Mutating a minibinder against a Streptomyces serine/threonine protein kinase

The target is a Streptomyces serine/threonine protein kinase, possibly a single domain of it: MPPEGWRRDVKTGSEVHYTSPDAAQELAAKSSLARDDLMDSWQKSEENAQQGQQYRKIRLERTTFRGHPAVVWEYTFTLQGAPWHARLLGFTVEGKSYQINTWYWPDMEAEALQTYEKVRDTFTVL

The starting binder is a helical protein of 79 residues: MNYAQVYAKLSPKQQKQAKKILGRQLEKLAEKGYLGELLENPVSPKARKEFSKAFKKFYAEVKVKFPNNKKLQKLLKEN

Folding the sequences together gives this model.
């Protein structure tokens, strides 16, 4: 269940997105039959991003989220003349892929992190 | 010209309004999946192009919204 005030976007019958009011958070739910390794996918994206000087890695590592296998990817990338900070948390519950993603410019960090912590702590898979 | 330069020319009240304007532009990207694509692949040519278009619309809106902000208008005229 998404937090109060989030917007729901249905892209296809197999993918639903929820976006926070300030567009700093995104929850994606996918009913995927493919068993993609998220770590491999994000490592390939990172390799492409590393080719220039706009990308700075903070972390890309396997972890767990509420006991479920997860991957966290955190980085900055220069967009619109400033570092865009992104933190992606992807995890799998009972064969369905989920992501809790956040992004912010440096002047919005405190607001974005407060929102992220609330989403992380209140997120439920039904 | 970039977002930080524009933001620095705005009063605190104008900054709150500008954040709402930017939020609407980014929501359109999210509805089309480009924001999620950009997050997972920040070098995606199409997602980056759409992101730039959204910011161009943002700059155009703030130019119209704050016509009496002379520092902002000077910045936008030079770019």
């Amino acid at each position: 269940m998404p937090p109060e005030g989030w917007r729901r976007d249905v892209k296809t019958g197999s993918e639903v997105h929820y976006t926070s009011p300030d567009a700093a958070q995104e929850l994606a739910a996918k009913s995927s039959l493919a068993r993609d390794d998220l770590m491999d996918s994000w490592q390939k994206s990172e390799e492409n991003a590393q080719q220039g000087q706009q990308y700075r890695k903070i972390r890309l590592e396997r972890t767990t989220f509420r006991g479920h296998p997860a991957v966290v990817w955190e980085y900055t990338f220069t967009l619109q003349g400033a570092p865009w900070h992104a933190r992606l948390l992807g995890f799998t519950v009972e064969g369905k892929s989920y992501q809790i993603n956040t992004w912010y410019w440096p002047d919005m960090e405190a607001e974005a992190l407060q929102t992220y912590e609330k989403v992380r702590d209140t997120f439920t898979v039904l | 010209m970039n977002y930080a330069q524009v933001y620095a020319k705005l009063s605190p009240k104008q900054q709150k309004q500008a954040k709402k304007i930017l939020g609407r532009q980014l929501e359109k990207l999210a509805e089309k999946g480009y924001l999620g694509e950009l997050l997972e692949n920040p070098v995606s040519p199409k997602a980056r192009k759409e992101f730039s278009k959204a910011f161009k619309k943002f700059y155009a809106e703030v130019k119209v919204k704050f016509p009496n902000n002379k520092k902002l208008q000077k910045l936008l005229k030079e770019n």

The site consists largely of strands and loops. The target's Tyr75, Phe77, Leu79, Trp84, Trp103 and Trp105 offer hydrophobic surface, while its Arg7, Lys11, Glu15, Glu26 and Lys30 supply charge. Every structure and binding outcome here comes from computation, not experiment. Each variant is built on the best design so far and compared with it. Mutated positions are always the binder's, and the residues they contact are the target's.

1. The first variant has glutamine in place of Glu27, a helix 2 residue that forms a salt bridge with the target's Arg7. Predicted affinity increases, and the mutation is kept. The binder shifts, and Gln27 hydrogen bonds to the backbone of Ser20 and Pro21. A neutral amide can donate hydrogen bonds where a carboxylate cannot, which may suit this target loop.

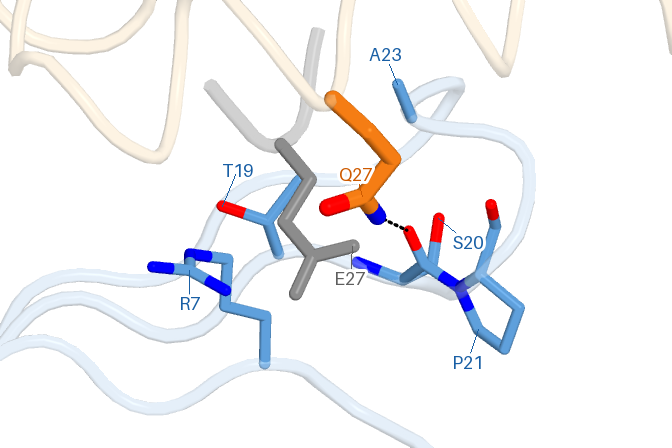
Glutamine (orange) in place of Glu27 (gray), with the target's Arg7, Ser20 and Pro21 in blue. Dashes in these pictures mark polar contacts in a single prediction; the text counts only contacts that most of the models share.

2. Next comes methionine in place of Val43, a loop residue lying against the target's Asn48 and Gln51. The result is a decrease in predicted affinity. Met43 touches Asn48 and Ala49, but the binder moves and its Lys19 and Leu22 leave the target's Trp105. The longer side chain may fit only at the expense of contacts elsewhere.

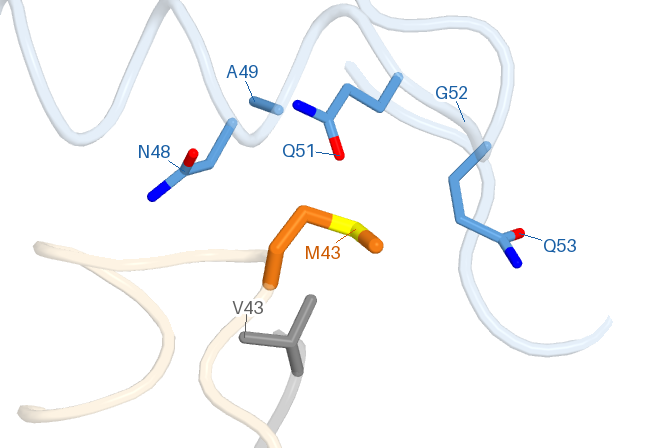
Methionine in place of Val43, near the target's Asn48, Ala49 and Gln51.

3. Gly36, in helix 3, only grazes the target's His17 and Glu26. With glutamate in place of Gly36, predicted affinity decreases. Glu36 rests on His17 and pairs with Lys30, but also approaches the negative Glu15, and the binder shifts. Repulsion or crowding probably outweighs the new salt bridge.

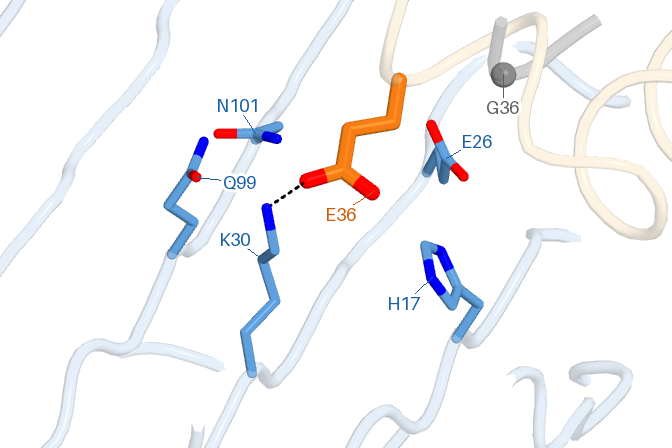
Glutamate in place of Gly36, with the target's His17, Glu26 and Lys30.

4. This variant puts isoleucine in place of Leu35, which extends from helix 3 to the target's Trp84. Predicted affinity falls. Ile35 contacts Trp103 instead, in an altered pose. The two side chains are equally large, so branching nearer the backbone is a plausible cause.

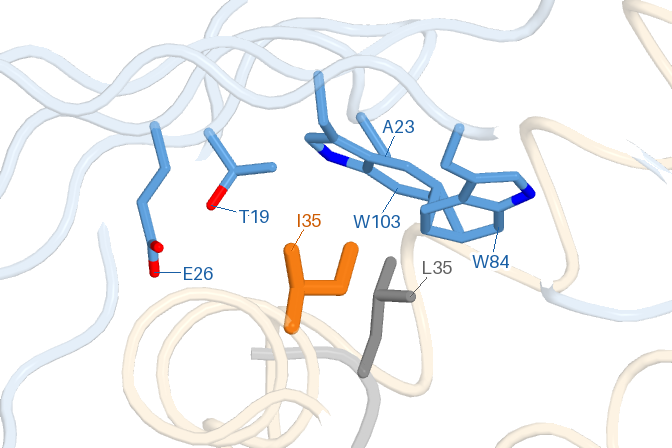
Isoleucine in place of Leu35, with the target's Trp84 and Trp103.

5. Leu39, also in helix 3, nestles among the target's Glu26, Phe77, Trp84 and Trp103, and its backbone hydrogen bonds to Trp103. Tyrosine in place of Leu39 decreases predicted affinity sharply. Tyr39 touches Thr102 and Trp103 and makes a backbone hydrogen bond to Tyr75, but loses Glu26, Phe77 and Trp84. A long, flat ring apparently cannot fill the space as leucine does.

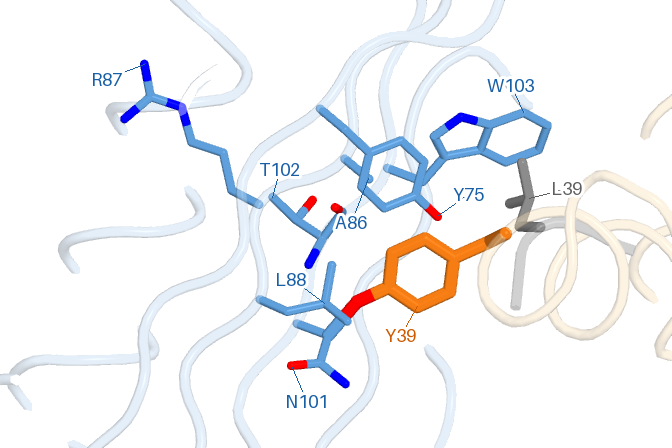
Tyrosine in place of Leu39, with the target's Tyr75, Thr102 and Trp103.

6. Phenylalanine in place of Leu35 again changes the side chain facing the target's Trp84. A large decrease in predicted affinity follows. Phe35 lies against Glu26 and Trp103, and the binder is displaced. Together with the isoleucine result, this suggests that shape matters here beyond hydrophobicity.

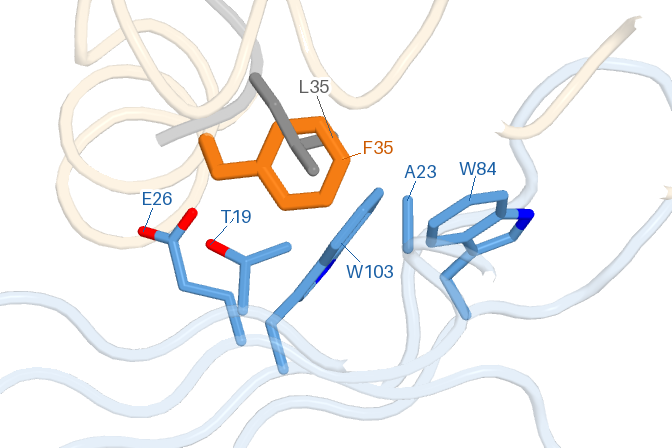
Phenylalanine in place of Leu35, with the target's Glu26, Trp84 and Trp103.

7. In helix 4, tryptophan goes in place of Tyr59, which now only brushes the target's Gln80. Predicted affinity is essentially unchanged, and tyrosine stays. Trp59 finds no lasting partner, so this position seems peripheral.

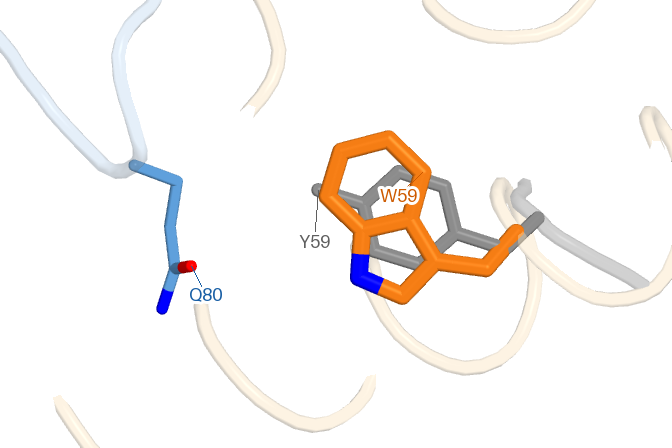
Tryptophan in place of Tyr59, with the target's Gln80.

8. This variant combines tyrosine in place of Gln27, asparagine in place of Leu35 and glutamine in place of Gly36. The old residues respectively bond to the target's Ser20 and Pro21 backbone, touch Trp84, and skim His17 and Glu26. Predicted affinity decreases. In a shifted pose, Tyr27 spreads over Arg7, Thr19, Pro21 and Ala23, Asn35 hydrogen bonds to Glu26, and Gln36 meets His17 and Ala28. These contacts may not repay those lost, though no single mutation can be blamed.

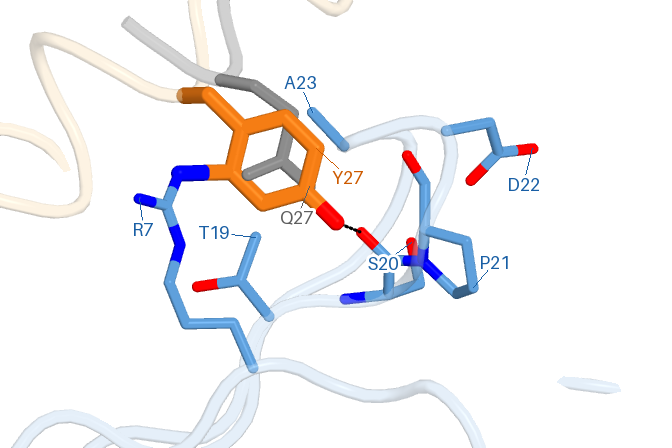
Tyrosine in place of Gln27, with the target's Arg7, Thr19, Pro21 and Ala23.

9. Lys65, in helix 4, has no persistent contact with the target. Alanine in place of Lys65 increases predicted affinity and is carried forward alongside Gln27. Ala65 makes no contact either, so the interface does not explain the gain. Alanine's preference for helices is one possibility.

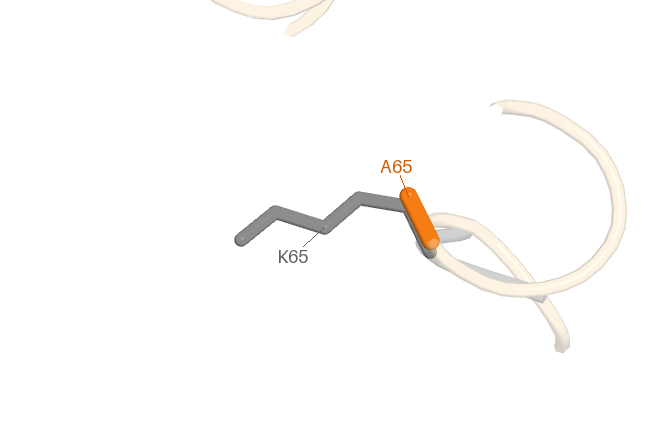
Alanine in place of Lys65, with no target residue close enough to draw.

10. Isoleucine in place of Glu31, threonine in place of Val43 and arginine in place of Phe55 arrive together. Glu31 forms a salt bridge with the target's Arg7, Val43 touches Asn48 and Gln51, and Phe55 leans on Gln80. Predicted affinity drops steeply. Ile31 still touches Arg7 but cannot pair with its charge, Thr43 hardly reaches its partners, and Arg55 hydrogen bonds to Gln80. The lost salt bridge and looser packing could both contribute.

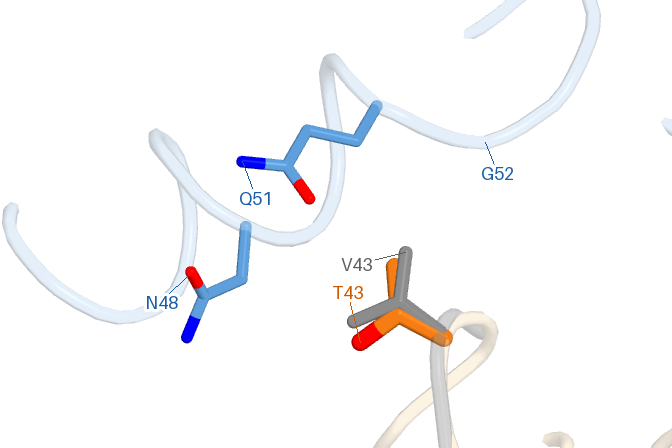
Threonine in place of Val43, with the target's Asn48, Gln51 and Gly52.

11. The next mutation is tyrosine in place of Pro42, a loop residue resting on the target's Ala49 and Gly52. Predicted affinity goes down. Tyr42 makes no stable contact, and its neighbor Val43 loses Asn48 and Gln51. In this background, removing the rigid proline may unsettle the loop without compensation.

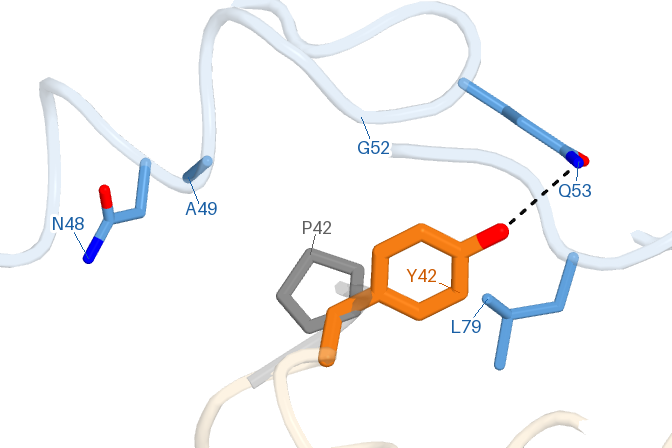
Tyrosine in place of Pro42, with the target's Asn48, Ala49 and Gly52.

12. Valine in place of Leu39 shortens the side chain set among the target's Glu26, Phe77, Trp84 and Trp103. The decrease in predicted affinity is large. Val39 retains Phe77 and Trp103 but misses Glu26 and Trp84. With both a smaller and a larger residue faring badly, this pocket appears to fit leucine closely.

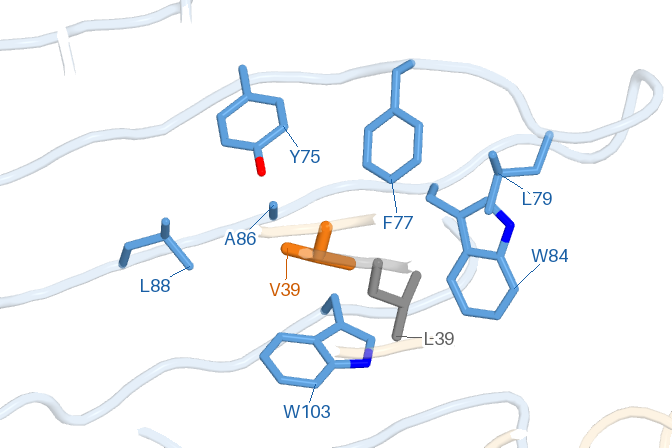
Valine in place of Leu39, with the target's Phe77, Trp84 and Trp103.

13. Alanine in place of Val43 trims the side chain touching the target's Asn48 and Gln51. Predicted affinity decreases markedly. Ala43 reaches Asn48 and Ala49, but the binder repositions and its Leu35 leaves the target's Trp84. Since methionine also disturbed the pose, valine may provide the right spacing.

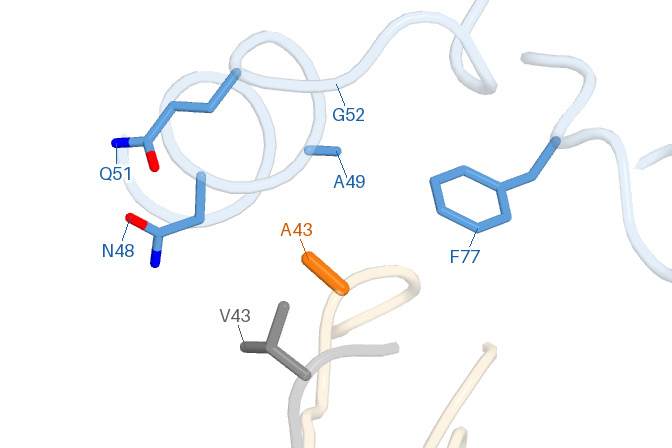
Alanine in place of Val43, with the target's Asn48, Ala49 and Gln51.

14. Another variant carries aspartate in place of Glu37, tyrosine in place of Pro42 and glutamine in place of Arg48. Of the old residues, only Pro42 has steady partners, the target's Ala49 and Gly52. Predicted affinity increases, and all three mutations are kept. Asp37, in helix 3, forms a salt bridge with Lys11, despite nearby Glu15. Tyr42 hydrogen bonds to the Ala49 backbone and lies against Phe77 and Leu79, while Gln48, in helix 4, lightly touches Gln53, Leu79 and Gln80. Tyr42 alone lowered predicted affinity, so its fit seems to depend on one or both companions, and the credit belongs to the set.

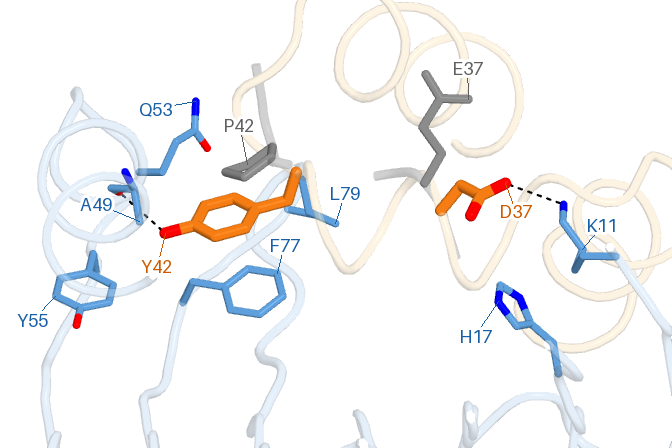
Tyrosine in place of Pro42 and aspartate in place of Glu37, with the target's Lys11, Ala49, Phe77 and Leu79.

15. Here the mutations are glutamate in place of Gln17, alanine in place of Gly36 and aspartate in place of Ser52. Gln17 has no regular partner, Gly36 now makes a backbone hydrogen bond to the target's Glu26, and Ser52 scarcely reaches Gln80. Predicted affinity suffers a large decrease. Glu17 stays out of contact, Ala36 touches His17 and Asp52 hydrogen bonds to Gln80. The Glu26 bond disappears, as do backbone bonds from the binder's Ala30 and Gly33 to the target's Arg7 and Lys11. Crowding at position 36 would fit the earlier variants, but is not isolated here.

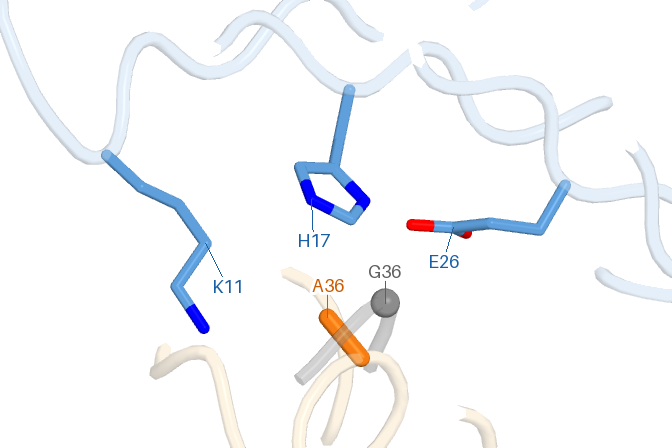
Alanine in place of Gly36, with the target's Lys11, His17 and Glu26.

16. Alanine in place of Val43 returns, now beside Tyr42, where valine contacts the target's Asn48 and Ala49. Predicted affinity decreases strongly. Ala43 holds no contact, and the distant Gln27 loses its bond to the target's Pro21. Valine seems to help seat the binder in both backgrounds.

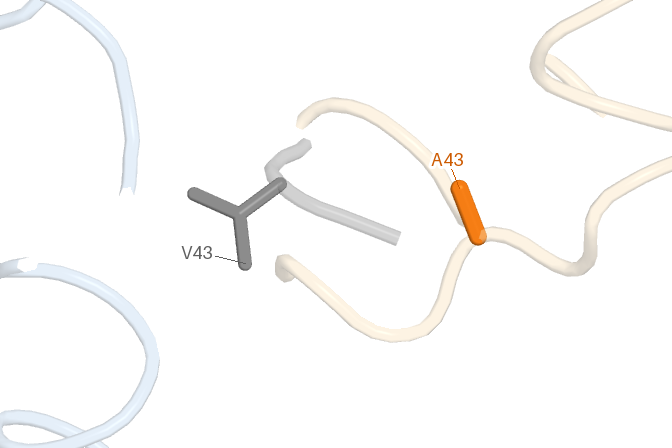
Alanine in place of Val43, with the old binder laid onto the new pose and no target residue close enough to draw.

The best design overall is variant 14, which carries Gln27, Asp37, Tyr42, Gln48 and Ala65. Its predicted affinity is far higher than the starting binder's, and its interface is modelled with confidence.

Its sequence is: MNYAQVYAKLSPKQQKQAKKILGRQLQKLAEKGYLGDLLENYVSPKAQKEFSKAFKKFYAEVKVAFPNNKKLQKLLKEN

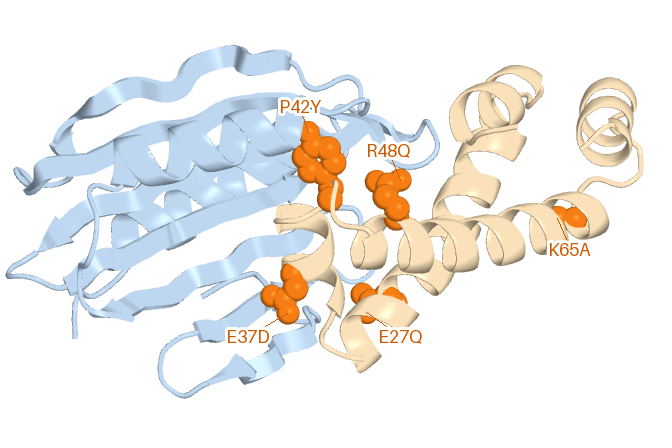
The final complex, with the target pale blue, the binder pale orange and the mutated side chains as orange spheres.

The predictions favor a closely fitted hydrophobic center: leucine at binder position 39 against the target's Trp84 and Trp103, leucine at 35 nearby, and valine at 43 against Asn48 and Ala49. Glycine at 36 appears to let helix 3 approach the target's Glu26. The binder's Leu22, Leu26, Phe51 and Phe55 extend the packing, although their individual contributions are untested.

Around this center, the predictions favor a neutral amide at 27 for the backbone of the target's Ser20 and Pro21. They also favor aspartate at 37 near the target's Lys11, tyrosine at 42 over its Phe77 and Leu79, and glutamine at 48, taken together. Alanine at 65 helps without touching the target. The changes to avoid are resizing or reshaping side chains 35, 39 and 43, adding a side chain at 36, and introducing Tyr42 alone.